Substitutions in a minibinder against an ABC transporter ATPase from Slackia heliotrinireducens

An arginine set among methionine, leucine and valine side chains distinguished the binding site on the target, the ATPase component of an ABC-type multidrug transport system from Slackia heliotrinireducens. All structures and binding outcomes described here were computed predictions, not measurements.

Target sequence: MSETADDALFAGSMPATAGIREPFATADRLTLRTREGCPYADMTFEIPSGQVTAIRGRSGSGKTALLLTLAGRMSFTDGTLTVLGRTMPKQRRVVARNIGMGLFKGVNDLPANATLASATSAEFSLRAKGASSEKVRDYLREWGLSEVAFAYVRDLSADQLAMFGIALACVGDPQAIVVDNIEYGLMEAHRRRIMNCLSDIAHDRGITVVVGCVSRELSDQADHVIVMG

Starting binder sequence: MLEELFENVEKKVKEIGDDFSEVKEALDKLKDYLDDNRYSPEIFKQAVGLTETVPYLLYDPKYFLEKLEELKNRAQ

Predicted starting complex, target first:
């Protein structure tokens, strides 16, 4: 397993960061077995840092569970997993603090009366040092959402909701974000636009992006692909 | 034991002022229990969702308590 060149703490190597990037995650036979199901089994993969990785699989194939495991929010039962250089699951809380999470339908749905401004303010309170109303508005402007800042999240178009979920995931300048369900309700042009945004986040800001998807068309736009199922 | 974990989360939510840390800690203990007992993936997802929605307690505590009750019912 051990790659000798990728650890910035590895003594005696040439400057590892100058020529070799440590992967975001390394999994060997990663399995989650529960009382009533096994969302994924025997998953062996490596996810590069600072790139967009797509996890492609059918609905119900365990993509959401795997994304949550990678984000430090859900455990696993067998195999080994390293994320952000941390041994999982023991260091999962450190990992979770450094990985942003988009809007996962049926998991972290926002309250019915949440506005973009109120949800953004709440996210800053949790994942940063809070934010003034001006900072919240400036943040939404950065994401092209200032004109709907006081709209209810439930009234957003599918493309606005997808962009807003990514914006929330990026609060607090995380080292990585996990994103799912971006295909729901989106036409192809909107999906391409969202994937370009994710690519910009990864390549311009150095943030690792892991996105769940169903279609090969979407995964073909990612830098790296992991297939489930 | 499981019932006590749910009751502690509910208590901290009802006591909330401007400090989310006690609710988050109570939720973490609940999640650890669910994980240790290998509850189904759907129950894990609900517990994760509760953790990720803690910031909204200032705006809609009723929503949070409804989700907590839903999880409690499914875990039993």
């Amino acid at each position: 397993m051990s790659e000798t060149a990728d650890d910035a703490l590895f003594a005696g190597s040439m400057p590892a960061t100058a020529g070799i990037r440590e992967p975001f995650a390394t999994a060997d036979r990663l399995t989650l077995r529960t009382r009533e199901g096994c969302p994924y089994a025997d998953m062996t993969f490596e996810i590069p840092s600072g790139q967009v990785t797509a996890i492609r699989g059918r609905s119900g194939s365990g993509k959401t569970a795997l994304l949550l495991t990678l984000a430090g929010r859900m455990s696993f039962t067998d195999g080994t997993l390293t994320v952000l250089g941390r041994t999982m699951p023991k260091q999962r809380r450190v990992v979770a603090r450094n990985i942003g999470m988009g809007l996962f339908k049926g998991v972290n749905d926002l309250p019915a009366n949440a506005t973009l401004a109120s949800a953004t303010s709440a996210e800053f309170s949790l994942r940063a040092k809070g934010a003034s109303s001006e900072k919240v508005r400036d943040y939404l402007r950065e994401w092209g959402l200032s004109e709907v800042a006081f709209a209810y999240v439930r009234d957003l178009s599918a493309d606005q909701l997808a962009m807003f979920g990514i914006a929330l995931a990026c609060v607090g300048d995380p080292q990585a974000i996990v994103v799912d369900n971006i295909e729901y309700g989106l036409m192809e042009a909107h999906r391409r636009r969202i994937m370009n945004c994710l690519s910009d986040i990864a390549h311009d800001r150095g943030i690792t992006v892991v996105v769940g998807c169903v279609s090969r068309e979407l995964s073909d736009q990612a830098d790296h692909v992991i297939v489930m199922g | 034991m499981l019932e006590e974990l749910f009751e502690n989360v509910e208590k901290k939510v009802k006591e909330i002022g401007d400090d989310f840390s006690e609710v988050k800690e109570a939720l973490d203990k609940l999640k650890d229990y669910l994980d240790d007992n290998r509850y189904s993936p759907e129950i894990f997802k609900q517990a994760v969702g509760l953790t990720e929605t803690v910031p909204y307690l200032l705006y809609d505590p009723k929503y949070f308590l409804e989700k907590l009750e839903e999880l409690k019912n499914r875990a039993q």

That arginine, target R73, formed a salt bridge with E52 in helix 3 of the 76-residue binder. The loop before this helix ran alongside target T34 to E36, while aspartates in binder helix 2 faced target R92 and R93. Each variant carried substitutions in the binder alone and was built on, and compared with, the best design so far, termed the current lead.

1. D35H, set against the starting design, was predicted to bind better. In helix 2, the aspartate had rested against target S75 and hydrogen-bonded to it. Histidine kept the packing, extended it to target F76 and bonded to the F76 backbone instead, while binder R38 gained contact with target R33. The ring probably covered this target loop more fully than the small carboxylate had. This variant became the current lead.

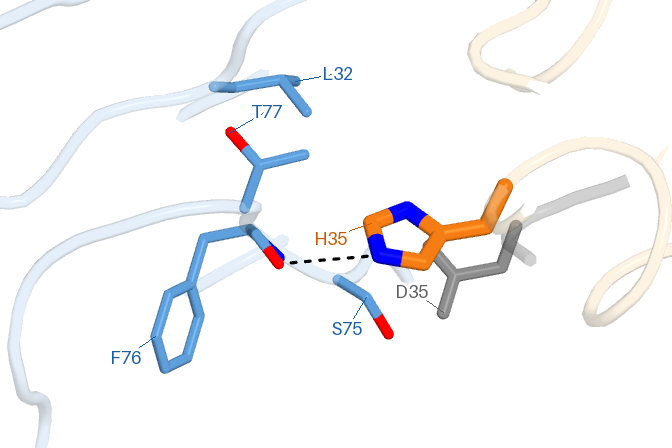
Binder D35H near target L32, S75, F76 and T77, with the old side chain gray, the new one orange and target residues blue. Here and below, any dashes link polar atoms that lie close in one sampled model; some don't hold up in repeat predictions, and the text doesn't count them.

2. For K45L with K67R, predicted affinity declined from the current lead. K45 in binder helix 3 had lain against target T64 and V107. Leucine kept T64 but exchanged V107 for target M74, and binder V48 also lost V107. In helix 4, the new R67 hydrogen-bonded to the target V107 backbone, where lysine had made no lasting contact. Lost packing may have outweighed that bond, although neither substitution was tested alone.

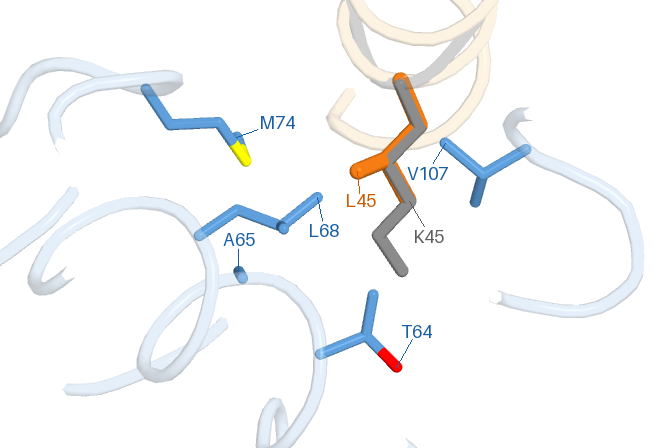
Binder K45L with target T64, A65, L68, M74 and V107.

3. I43V made no appreciable difference to how the binder was predicted to bind. Neither isoleucine nor valine at this helix 3 position touched the target consistently, so removing one methyl group presumably left the interface undisturbed. The lead kept isoleucine.

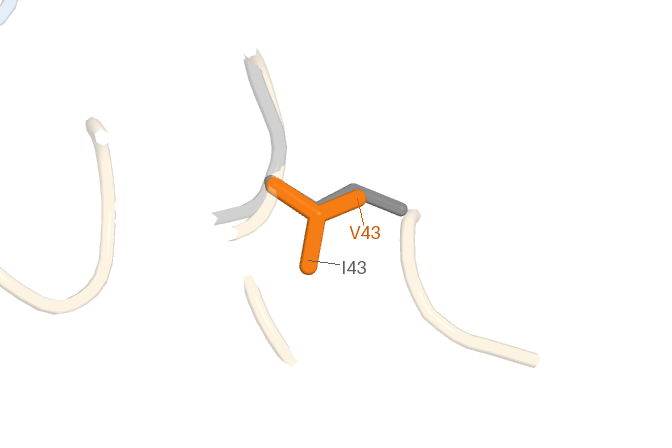
Binder I43V, with no target residue near enough to be drawn.

4. R38N, compared with the current lead, was predicted to bind far worse. The arginine in the binder loop had packed against target R33 and T34 and shared a backbone-to-backbone hydrogen bond with target R35. Asparagine only grazed all three. Packing was also lost between binder H35, V48 and E52 and target F76, L68 and R73, respectively. The long side chain may have held the two backbones together and so helped to seat both neighbouring helices.

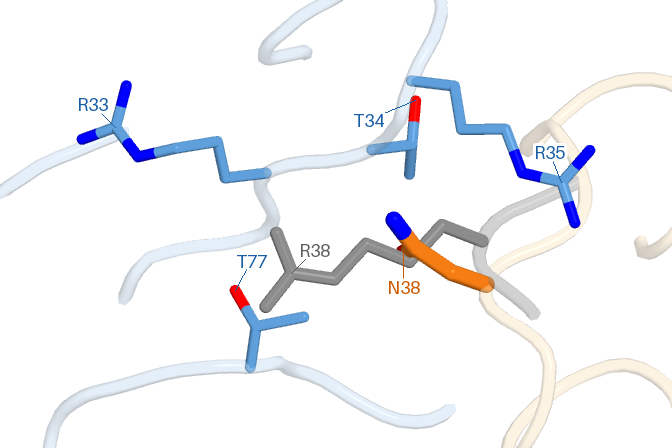
Binder R38N beside target R33, T34, R35 and T77.

5. For F44L with Y63W, computed affinity showed a large improvement over the current lead. In binder helix 4, Y63 had touched target P111 and hydrogen-bonded to the target D109 backbone. Tryptophan gave up that bond but covered both target L110 and P111, a nonpolar surface suited to its broad ring. In helix 3, F44 had packed against target M74, whereas leucine only brushed target T34 and M74. Binder K45 now reached M74, and binder Y59 gained a hydrogen bond to target S121. Either substitution, or both, could have produced the gain, and both were carried forward in the new lead.

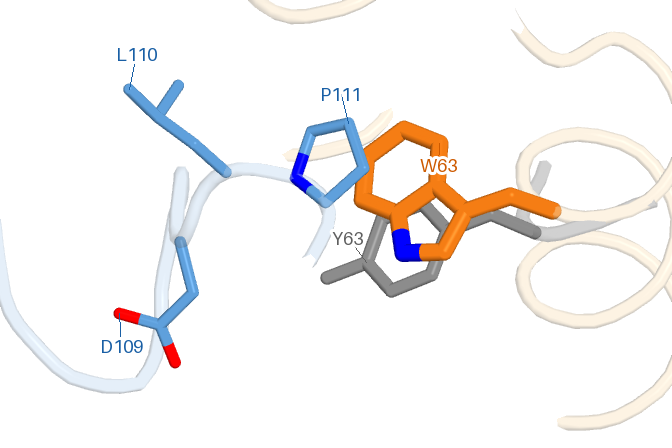
Binder Y63W with target D109, L110 and P111.

6. V48A with G49A was modelled as binding far worse than the current lead. The variant could not be placed reliably on the target, so its contacts were unknown. In the lead, V48 of helix 3 had nestled among target L68, R73, M74 and V107, while binder G49 had scarcely met target V107 and N108. Alanine could have left a hollow at position 48, crowded the interface at position 49, or both.

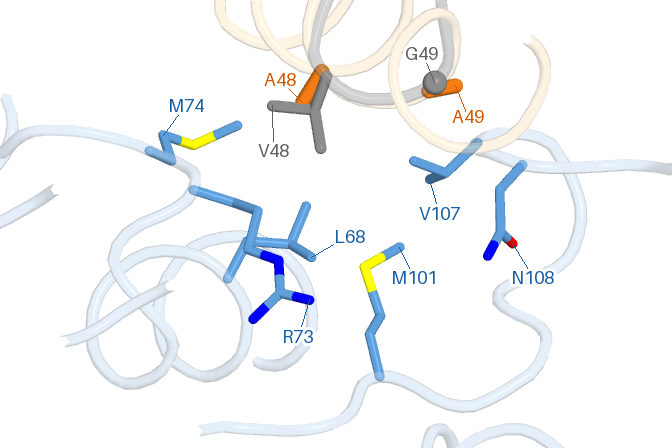
Binder V48A and G49A, laid onto the earlier design's pose, with target L68, R73, M74, M101, V107 and N108.

7. D28N with K45M left the binder's predicted binding about the same. In helix 2, neutral asparagine lost the aspartate's salt bridge to target R93. In helix 3, methionine preserved the lysine's contacts with target T64, M74 and V107 and added target A65, while binder L44 settled against M74. This suggested that the bridge was dispensable and that a long, unbranched chain could serve at position 45 without a charge. Neither substitution was retained.

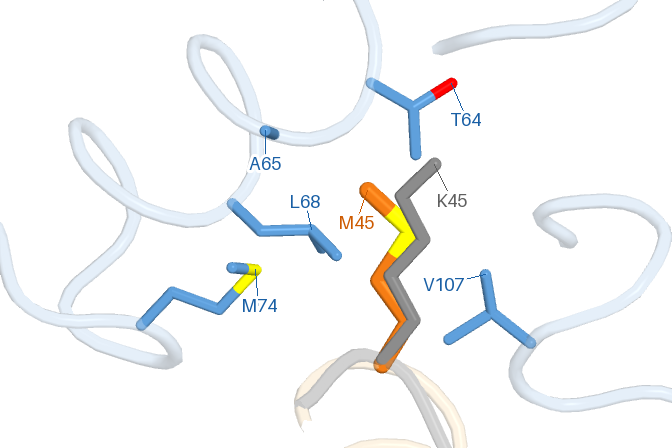
Binder K45M among target T64, A65, L68, M74 and V107.

8. Y56L with Y59I, measured up against the current lead in the model, was predicted to be roughly equivalent. In helix 3, leucine kept the contacts of Y56 with target L110 and P111 but not those with target A119 and A122. Isoleucine stayed against target S118 but could not reproduce the hydrogen bond from Y59 to target S121. A new contact between binder D60 and target P111 may have compensated, or the lost contacts may have contributed little. The lead kept both tyrosines.

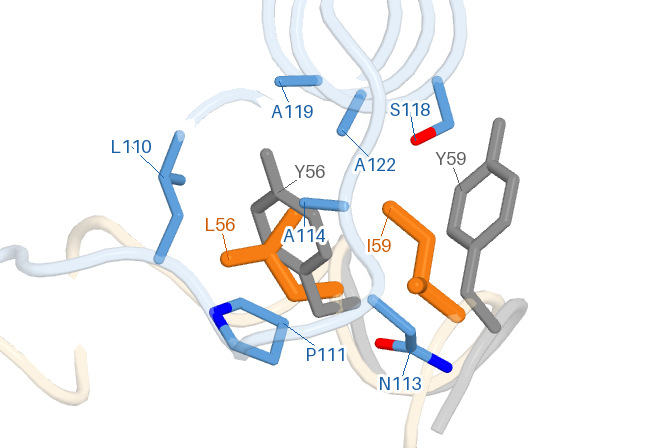
Binder Y56L and Y59I facing target L110, P111, S118, A119 and A122.

9. For D28F, predicted affinity showed no clear departure from the current lead. Phenylalanine replaced the salt bridge to target R93 with packing against the same residue, as aromatic rings often do with arginine. Binder E25 took over the charge pairing with R93, which may have kept the exchange neutral.

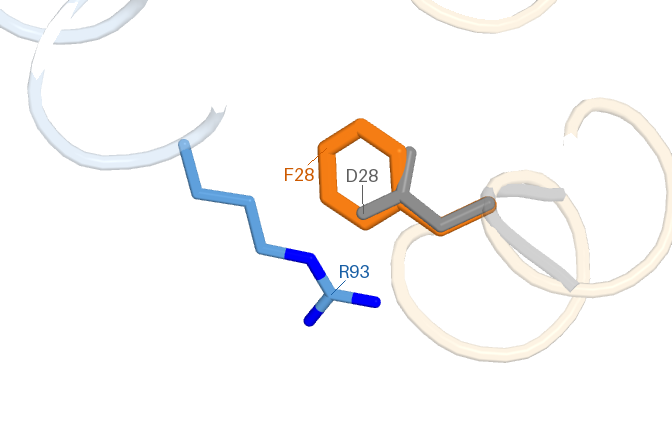
Binder D28F next to target R93.

10. K31A with Y59R made the binder bind worse in the prediction. K31 in helix 2 had hydrogen-bonded to the backbone of target R73, and alanine offered no replacement. Arginine at binder position 59 retained the tyrosine's packing with target S118 and its bond to target S121. Target M74 gained contact with binder L44 and lost it with binder K45. The missing backbone bond was a plausible cause, but an effect of the new charge at position 59 could not be excluded.

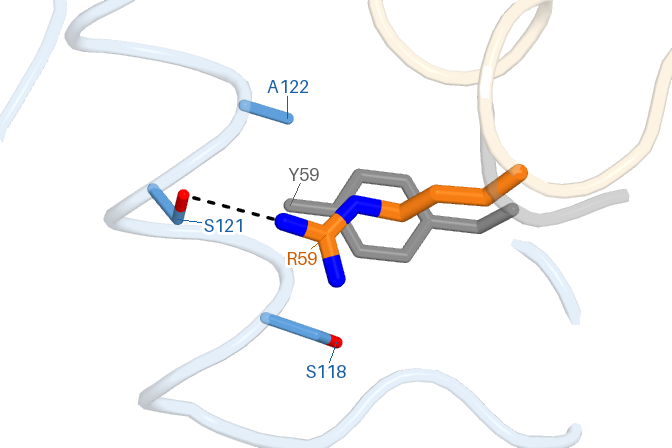
Binder Y59R with target S118, S121 and A122.

11. For F20D with E52K, computed affinity fell far below that of the current lead, and no dependable arrangement of the complex emerged. Binder E52 had packed against target R73 and M101 and paired with the charge of R73, which lysine would be expected to repel. F20 in binder helix 2 had made no persistent target contact, but replacing a large hydrophobic residue with aspartate could have destabilized the binder's own fold. The two effects could not be separated.

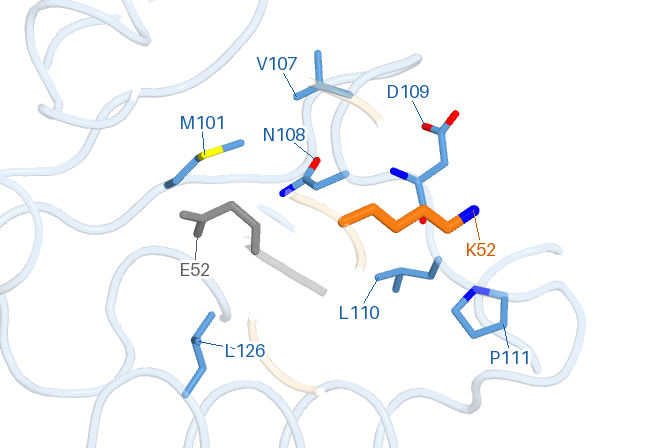
Binder E52K, laid onto the earlier design's pose, with target residues including M101, V107, N108 and L126.

12. K31R with N37R was predicted to be on a par with the current lead. Both helix 2 positions kept their interactions. Arginine at 31 donated a hydrogen bond to the target R73 backbone, as lysine had. Position 37 bonded to target R35 through its own backbone, which probably made the side chain's identity unimportant. The lead was unchanged.

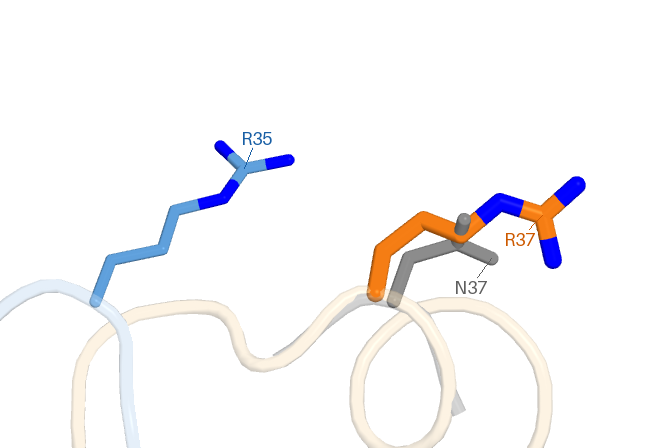
Binder N37R beside target R35.

13. For D28E with P41L, modelled affinity stayed close to that of the current lead. Glutamate shifted the salt bridge from target R93 to target R92, and binder E25 picked up R93. At the start of helix 3, leucine kept the proline's contact with target P39 and traded target T34 for A65 and M74. Binder K45 lost M74, and binder R38 came near the like charge of target R33. Gains and losses appeared to cancel, and neither substitution was kept.

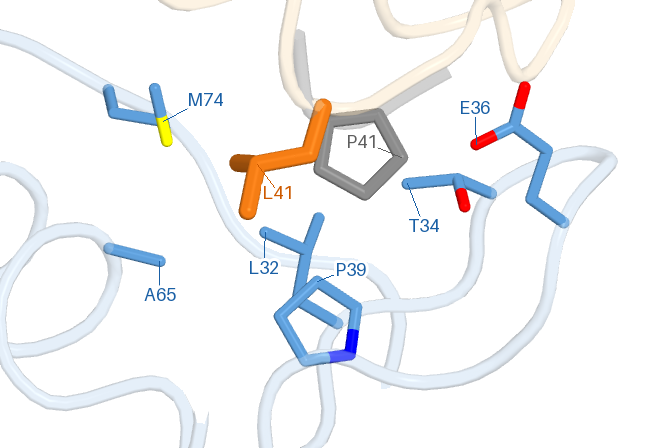
Binder P41L with target L32, T34, E36, P39, A65 and M74.

14. With K29D, the binder was expected to bind much as before. The helix 2 lysine had lacked a regular target partner, whereas aspartate formed a salt bridge with target R93. Binder D28, however, exchanged its own bridge to R93 for a backbone hydrogen bond, so the charge pair seemed merely to have moved. Binder K24 reached target L126, binder H35 bonded to the target S75 backbone, and binder K45 lost target M74, with no evident net effect.

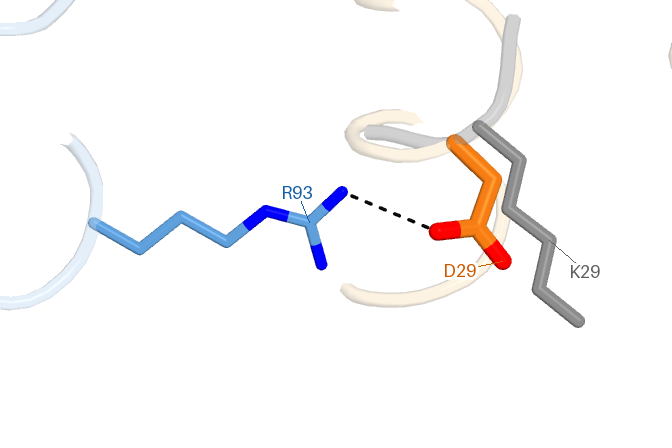
Binder K29D near target R93.

15. E25D, relative to the current lead, was computed to be about equivalent. Neither the lead's glutamate nor the shorter aspartate held a stable target contact from this helix 2 position. With the charge also conserved, the interface probably had little to respond to.

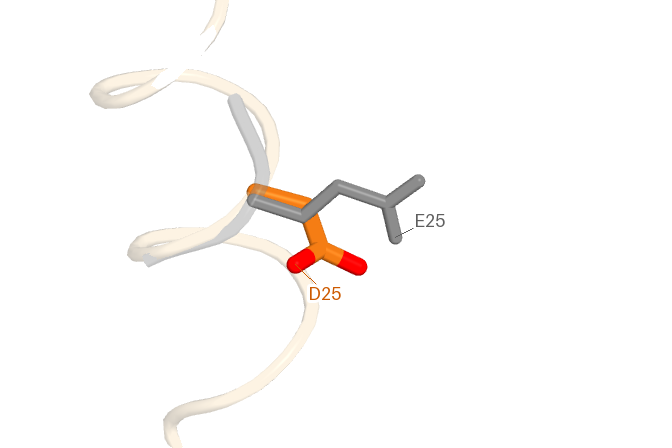
Binder E25D, with no target residue close enough to appear.

16. For E52Y, predicted affinity dropped below that of the current lead. Tyrosine hydrogen-bonded to target R73 and packed against target M101, N108 and L126, but the glutamate's salt bridge was gone. Binder K31 also lost its bond to the R73 backbone, and binder T53 and Y56 lost target N108 and L110, respectively. The bulky, neutral ring apparently replaced the charge pair poorly and displaced neighbouring contacts.

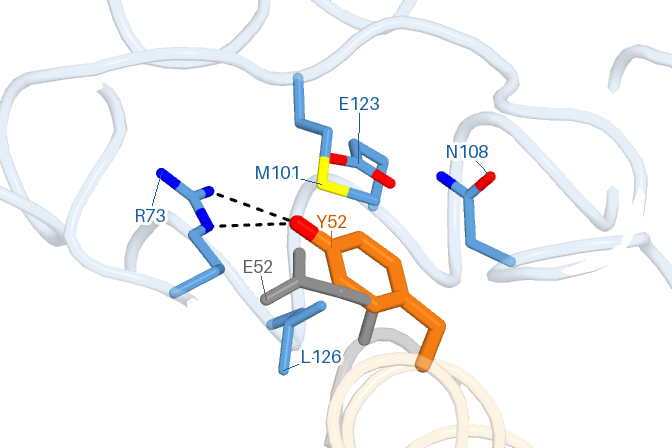
Binder E52Y among target R73, M101, N108, E123 and L126.

The best design overall was variant 5, which carried D35H, F44L and Y63W. It was predicted to bind far better than the starting design, and its interface was modelled with confidence.

Final binder sequence: MLEELFENVEKKVKEIGDDFSEVKEALDKLKDYLHDNRYSPEILKQAVGLTETVPYLLYDPKWFLEKLEELKNRAQ

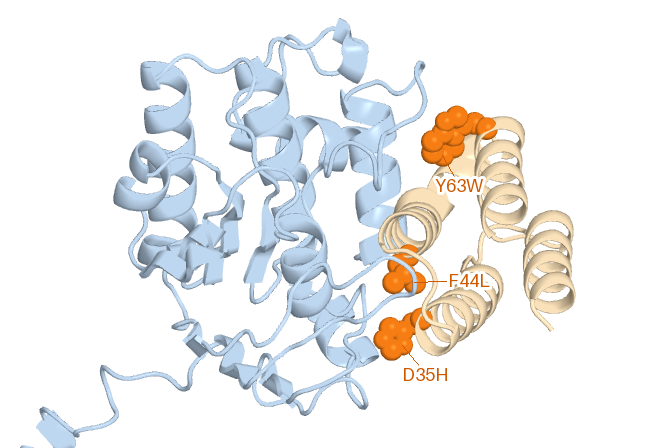
The whole final complex, with the target pale blue, the binder pale orange and the side chains changed by D35H, F44L and Y63W as orange spheres.

At the centre of the interface, the predictions favored a glutamate at binder position 52 opposite target R73, with valine at 48 and glycine at 49 facing the adjoining hydrophobic patch. Along the target's loops, they favored histidine at binder position 35 against target S75 and F76, and a long arginine at 38 beside target R33 to R35. Tryptophan at binder position 63, over target L110 and P111, was favored jointly with leucine at 44. Paired substitutions suggested, less firmly, a long hydrogen-bond donor at binder position 31 (lysine or arginine) and an unbranched chain at 45 (lysine or methionine).

The changes tested at binder positions 25, 28, 29, 37, 41, 43 and 56 were tolerated without predicted benefit, and rearranging salt bridges around target R92 and R93 offered no advantage. The predictions argued directly against asparagine at binder position 38 and tyrosine at 52. They also disfavored V48A with G49A, F20D with E52K, K45L with K67R, and K31A with Y59R, each of which altered the packing around target V107 or removed a polar partner of target R73.